# A nanobody against a DUF211 domain-containing protein

The starting design was a 112-residue nanobody that sat against the strands and adjoining loops of a DUF211 domain-containing protein from the TACK group, using all three CDRs and part of its framework.

Target sequence: MSSRGTVIKKVVLDVLKPLEPSIIEMASRLASISHVNNVIITSVEIDRSTESVKISIEGDDIDMDKIKTAIEELGAVIHSVDEVTSAKRKKTLT

Starting nanobody: EVQLVESGGGLVQAGGSLRLSCVASGIIIGDSRMAWYRQPPGNERDWVATIKGDATVYADSVKGRFTVSRDNAKNTLYLQMNSLEPEDTATYYCWDDKRDIWGQGTLVTVSS

A model of the two together, with the target as the first chain:
Amino acid sequence: MSSRGTVIKKVVLDVLKPLEPSIIEMASRLASISHVNNVIITSVEIDRSTESVKISIEGDDIDMDKIKTAIEELGAVIHSVDEVTSAKRKKTLT
Amino acid sequence: EVQLVESGGGLVQAGGSLRLSCVASGIIIGDSRMAWYRQPPGNERDWVATIKGDATVYADSVKGRFTVSRDNAKNTLYLQMNSLEPEDTATYYCWDDKRDIWGQGTLVTVSS
């Protein structure tokens, strides 16, 4: 699908997470995923044991399955997908 | 007046299951952030699980064994506890974030 015509360049996610891991660790883990270039995590709301965060992920060809899996491995869950930027796949010309 | 009332606790053998209920009155729980906590005998209150809308997260110690759900028609939060272990013995409390209120708790005892 992604190799045929469009790619995801950016997503913004509303995520519920346990207090651990920290947003610092979470950002590092997400930034290590292939085709991810930039990760911004903003803490929105925190309670006694959990934190709601906005996660902005930018990249060349973002794989949402890999993003979702990484978030779930950290003990968190995506509450909603708030923004998606898609673009036409750039072809290499010679 | 806003109240949370837990029920469903009791004595259960290790490996067994229980389902706890938390009935809310004076508020509509809707999609609000709510949680289950537990206080083992002689210990501090520990976080168990949180729900916000349809999103749920769990403490590592209960992940895969416990499930939080809610039924808005009954204004009730549930905790399904499976594969119970003696270490799960505690008083279980329901908590509402918006009003920062707790129920009175329901005791769960897991015998080996």

Numbering runs sequentially along each chain, with no antibody scheme. All structures here were computed, and every gain or loss in binding is a model's prediction, not a measurement.

The target presented an acidic pair, E45 and D47, leading into a short loop. Binder R33 formed salt bridges with both and K52 with E45, while binder D97 held its own negative charge close by. Binder Y37, W47, T50, W95, D100 and W102 gathered around the target stretch from D47 to T50. On a neighbouring, more hydrophobic patch, binder A55 and V57 covered target L16, P18, A76 and H79.

Each mutant was made from, and compared with, the best design up to that point, called the reference.

## The acidic pair and its surroundings

R33K, set against the starting design, gave stronger predicted binding. The CDR1 lysine kept the salt bridges to target E45 and D47 but gave up the arginine's hydrogen bonds to target T50 and S52, and binder W95 lost touch with target R48. These contacts did not explain the gain. The mutant became the reference.

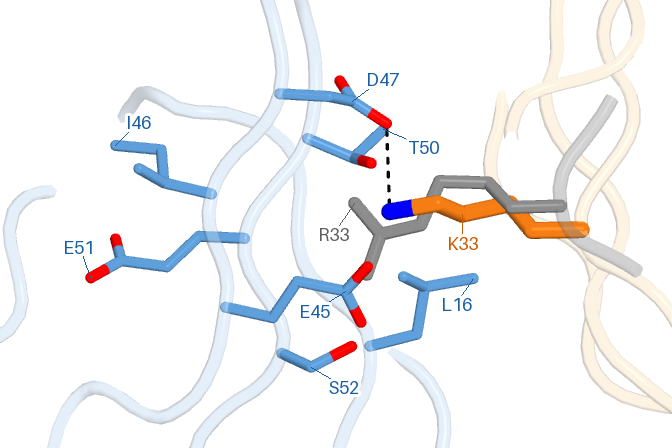
R33K near target E45, D47, T50 and S52, with the old side chain gray, the new one orange and target residues blue. These views use one predicted model apiece and draw its polar contacts as dashes; the description keeps to bonds found in a majority of the models.

The G53T+D97H mutant was expected to bind far less tightly than the reference. In CDR2, T53 added a hydrogen bond to target H79, and in CDR3, H97 lay against the acidic pair in place of a repelling aspartate. However, binder K52 lost its salt bridge to target E45, and binder Y37 its packing with target S49. Those losses may have outweighed the additions, and neither change was kept.

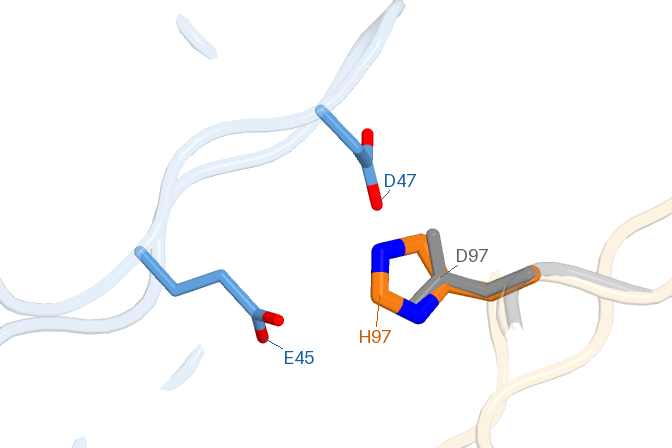
D97H beside target E45 and D47.

The K33G+K52Y changes sharply reduced predicted affinity, and the nanobody could no longer be placed reliably. Both lysines had paired with the target's acidic residues, so removing the two positive charges together probably left that patch without a partner.

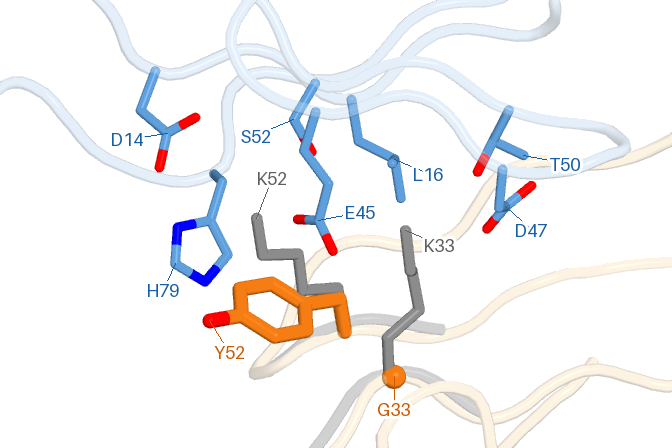
K52Y and K33G laid onto the reference pose, near target E45, D47 and S52.

## CDR2 and CDR3 along the strands

With G53R+Y58M, the modelled interaction suffered badly. R53 reached target D14 for a salt bridge and hydrogen-bonded to target H79, while M58 lost the tyrosine's faint contact with target P18. Elsewhere, binder A55, V57 and Y37 lost their packing against target H79, V77 and S49, respectively. The long arginine may have won its contacts by unseating its neighbours, although it was not tested alone.

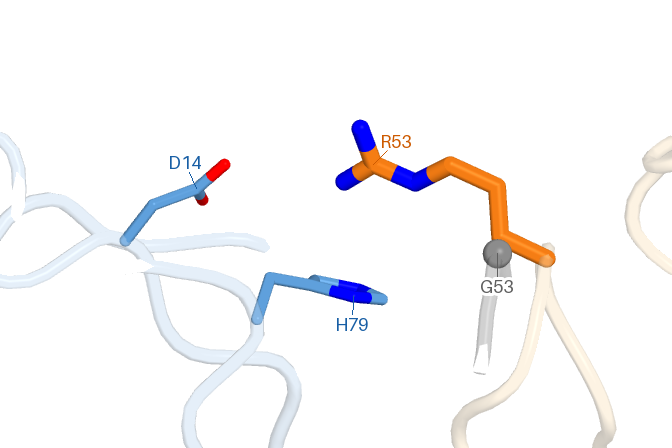
G53R with target D14 and H79.

S32G+K52A+D97Y+R99Y, compared with the reference, was predicted to be much weaker. Y97 rested against the acidic pair and hydrogen-bonded to target E45, but A52 traded the lysine's bonds to target E45 and S52 for a glancing contact with L16. Binder positions 32 and 99 had no lasting contact before or after. The missing lysine was the most visible suspect.

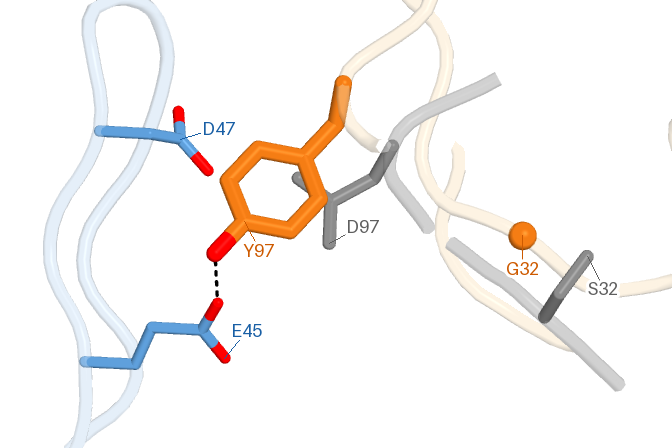
D97Y and S32G, with target E45 and D47.

The K52I+T56M+V57H+W95D mutant was expected to bind far less tightly, and it yielded no trustworthy binding geometry. It removed the salt bridge from binder K52, put a polar ring where V57 had met the hydrophobic patch, and swapped the tryptophan beside target D47 for another acid. Any of these could have been costly, whereas binder T56 had only grazed target V77.

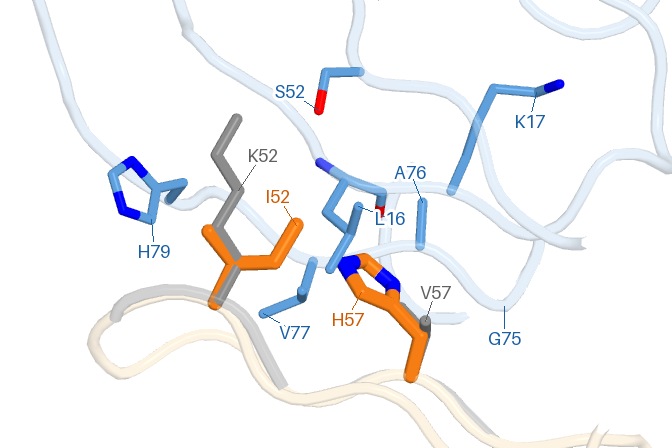
V57H and K52I laid onto the reference pose, near target L16, S52, A76 and V77.

The D54G+D97Y changes enhanced predicted affinity. Tyrosine removed the like charge beside target E45 and D47, lay against both and hydrogen-bonded to E45. Binder position 54 had no steady contact as either residue, and binder Y37 lost its packing with target S49. Relief of repulsion was a plausible cause, but G54 also removed an acid and may have eased the CDR2 turn. Both changes entered the reference.

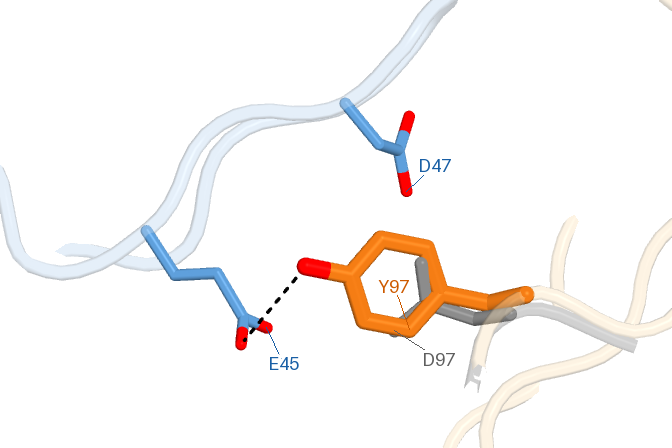
D97Y beside target E45 and D47.

## CDR1 and the stretch from target E45 to S52

With I28S+I29L+K33R+R99Y, the modelled interaction benefited. The restored arginine bridged the acidic pair and hydrogen-bonded to target S52 and to both the side chain and backbone of target T50, while binder K52 let go of S52. Binder positions 28, 29 and 99 made no steady contact. Because lysine had done better at 33 in the starting background, arginine's richer network could not simply be credited: either its surroundings mattered or the other changes helped indirectly. All four were carried forward in the new reference.

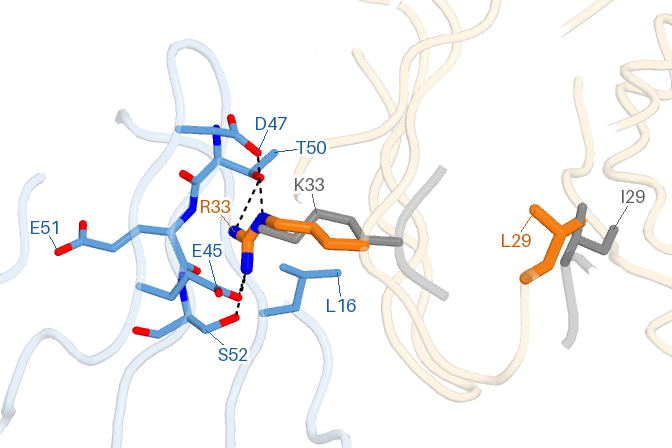
K33R and I29L, with target E45, D47, T50 and S52.

L29I+R33K+G54T+Y97K came out much weaker than this reference in the prediction. K33 kept the salt bridges but only part of the hydrogen bonding, K97 paired with target E45, and T54 lost the glycine's light touch on target H79. Binder A55 and V57 came away from target L16 and K17, respectively. Since I29 and K33 had served in earlier references, suspicion fell on T54 and on K97, which may have crowded positive charge near binder K33 and K52.

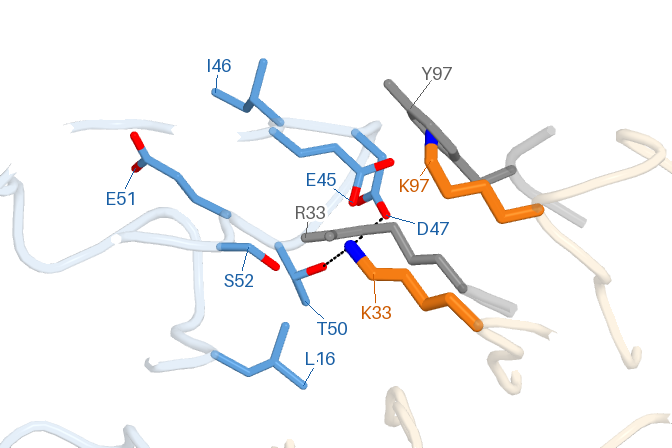
R33K and Y97K around target E45, D47 and T50.

The R33E+G53A+G54I+Y97F mutant was expected to bind far less tightly, and its position on the target was uncertain. Glutamate put a negative charge where arginine had bridged the acidic pair, the likeliest problem. The loss of the CDR2 glycines near target H79 and of the tyrosine hydroxyl could not be judged separately.

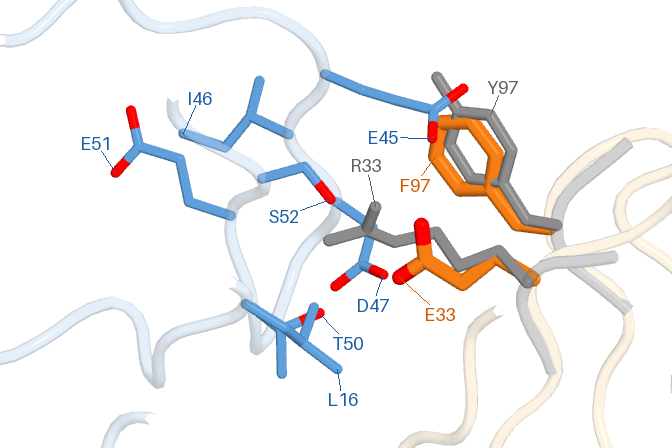
R33E and Y97F laid onto the reference pose, near target E45, D47 and S52.

The R33E+T50N+G53Q+A55V changes also cut predicted affinity steeply, leaving no dependable arrangement to inspect. Here the charge reversal came with larger CDR2 side chains at positions that had faced target T50, L16 and H79. The result again fitted repulsion at the acidic pair, without isolating it.

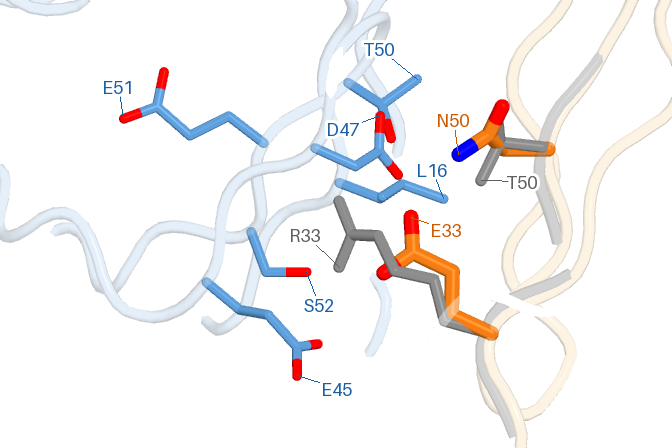
R33E and T50N laid onto the reference pose, near target E45, D47 and T50.

## The L16 and H79 patch and its polar neighbours

With G53T+A55M, the modelled interaction suffered. T53 pressed against target H79, which glycine had only brushed, and M55 extended the alanine's contacts with target L16 and H79 to V77 and I78. Touching more of the target did not help, perhaps because this part of CDR2 lay too close to it to take extra bulk comfortably.

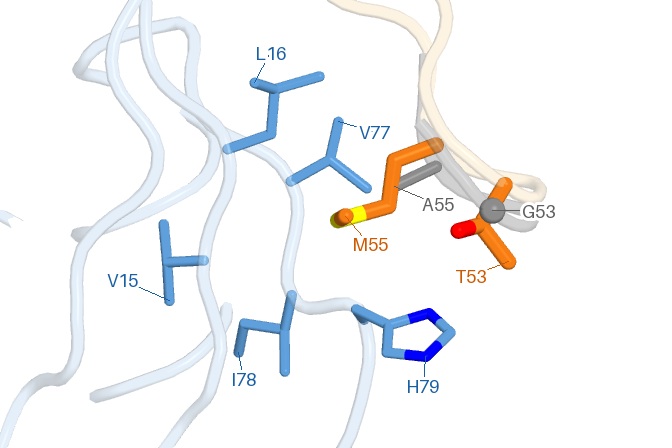
A55M and G53T with target L16, V77, I78 and H79.

T50K+G54E, against the reference, was predicted to be far weaker, with no reliable placement. Binder T50 had sat directly against target T50, where a long, charged lysine probably fitted poorly. G54E also returned an acid to the CDR2 turn and may have shared the blame.

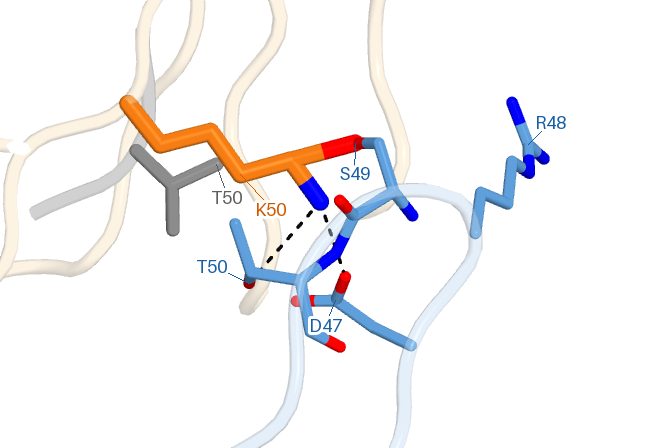
Binder T50K beside target D47, R48, S49 and T50.

The G54D+V57P mutant was expected to bind less tightly than the reference. Proline kept the valine's contacts with target L16 and V77 but lost K17 and A76, and D54 no longer brushed target H79. Binder A55 gained contact with target V77, and at target E45 a hydrogen bond from Y97 appeared as packing from R33 disappeared. Thinner coverage of the patch or the restored aspartate could have accounted for the decline.

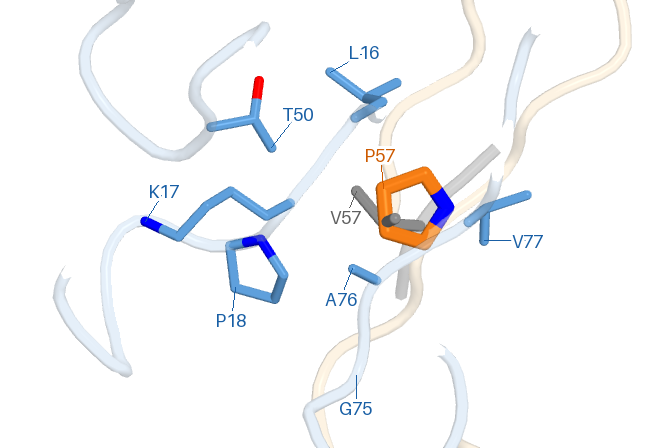
V57P with target L16, K17, A76 and V77.

The R33Y+Y97M changes greatly reduced predicted affinity, and no convincing complex emerged. Both original residues had faced target E45 and D47. Tyrosine at 33 could not supply arginine's salt bridges, which suggested that losing the charge was costly even without reversing it, though the methionine may have contributed.

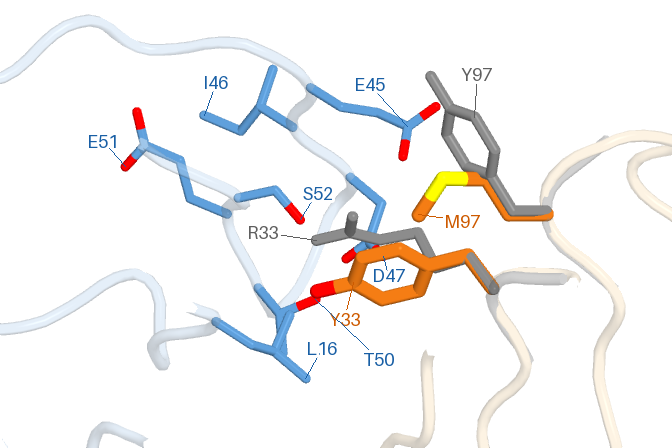
R33Y and Y97M laid onto the reference pose, near target E45, D47, T50 and S52.

With G53S, the modelled interaction was essentially unaffected. Serine settled against target H79 and binder K52 gained contact with target L16, while binder R33 lost its hydrogen bond to the backbone of target T50. A small side chain evidently fitted here, but the reference kept its glycine.

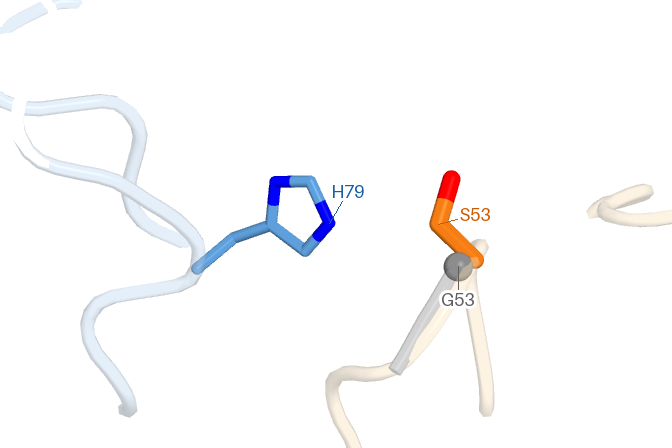
G53S beside target H79.

V57A, compared with the reference, gave much weaker predicted binding. Valine had spanned target L16, K17, A76 and V77, whereas alanine reached only L16. Binder A55 gained a backbone hydrogen bond with target H79, and binder R33 lost its bond to the backbone of target T50. As a lone change, this tied the drop to position 57, most likely because the branched side chain filled a hydrophobic space that a methyl group could not.

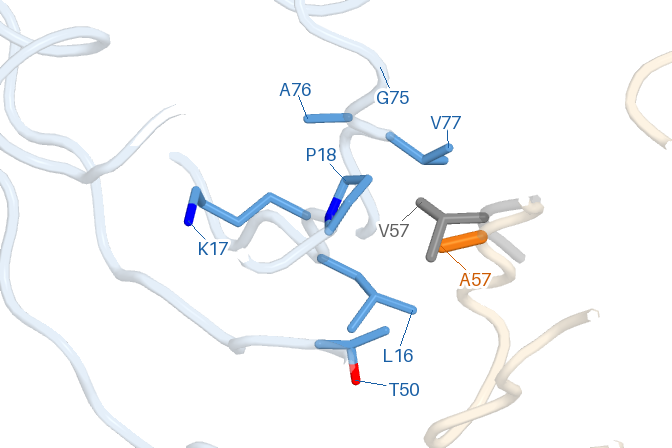
V57A with target L16, K17, A76 and V77.

The A55V+T56L mutant was expected to bind less tightly than the reference. V55 added target V77 to the alanine's contacts, and L56 only skimmed that same residue. Meanwhile binder V57 lost target K17 and A76, suggesting that bulkier neighbours had shifted it from its seat. Neither change was kept.

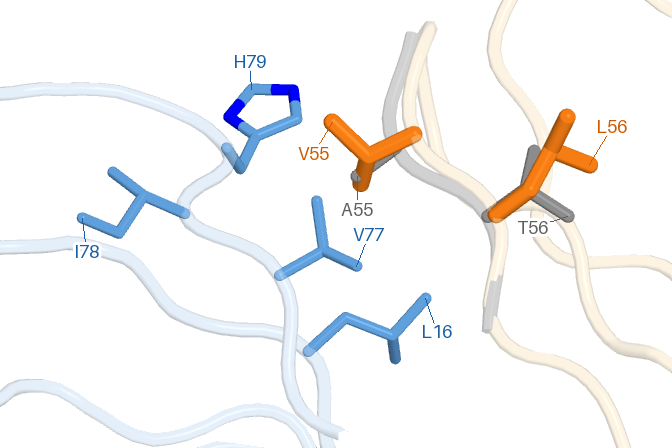
A55V and T56L with target L16, V77, I78 and H79.

## The whole interface

The best design overall was the reference established by I28S+I29L+K33R+R99Y. It differed from the start by I28S+I29L+D54G+D97Y+R99Y, position 33 having returned to arginine. It was predicted to bind far better than the starting design, and its interface was modelled with confidence. Of the changed residues, only Y97 made substantial contact with the target.

Final nanobody: EVQLVESGGGLVQAGGSLRLSCVASGISLGDSRMAWYRQPPGNERDWVATIKGGATVYADSVKGRFTVSRDNAKNTLYLQMNSLEPEDTATYYCWDYKYDIWGQGTLVTVSS

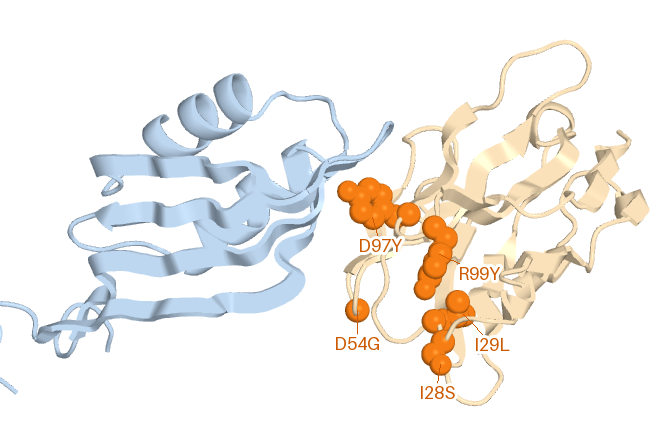
The final complex, with the target pale blue, the binder pale orange and the side chains that differ from the start as orange spheres.

At the target's acidic pair, the predictions favored a positive side chain at binder position 33, either arginine or lysine depending on background, supported by K52 and a neutral tyrosine at 97. The evidence for those last two came only from combined changes. On the patch around target L16, A76 and V77, they favored valine at 57, with small residues nearby: glycine or serine at 53, glycine at 54 and alanine at 55. Binder T50 and W95 stayed against the target's D47 to T50 stretch, as did Y37, W47 and D100, which were never varied.

The predictions went against mutants that removed or reversed the charge at 33, gave up K52, shortened V57 or added bulk to CDR2, even when that bulk made new contacts. They favored a binder that answered the acidic pair with positive charge while keeping a compact CDR2 seated on the hydrophobic patch.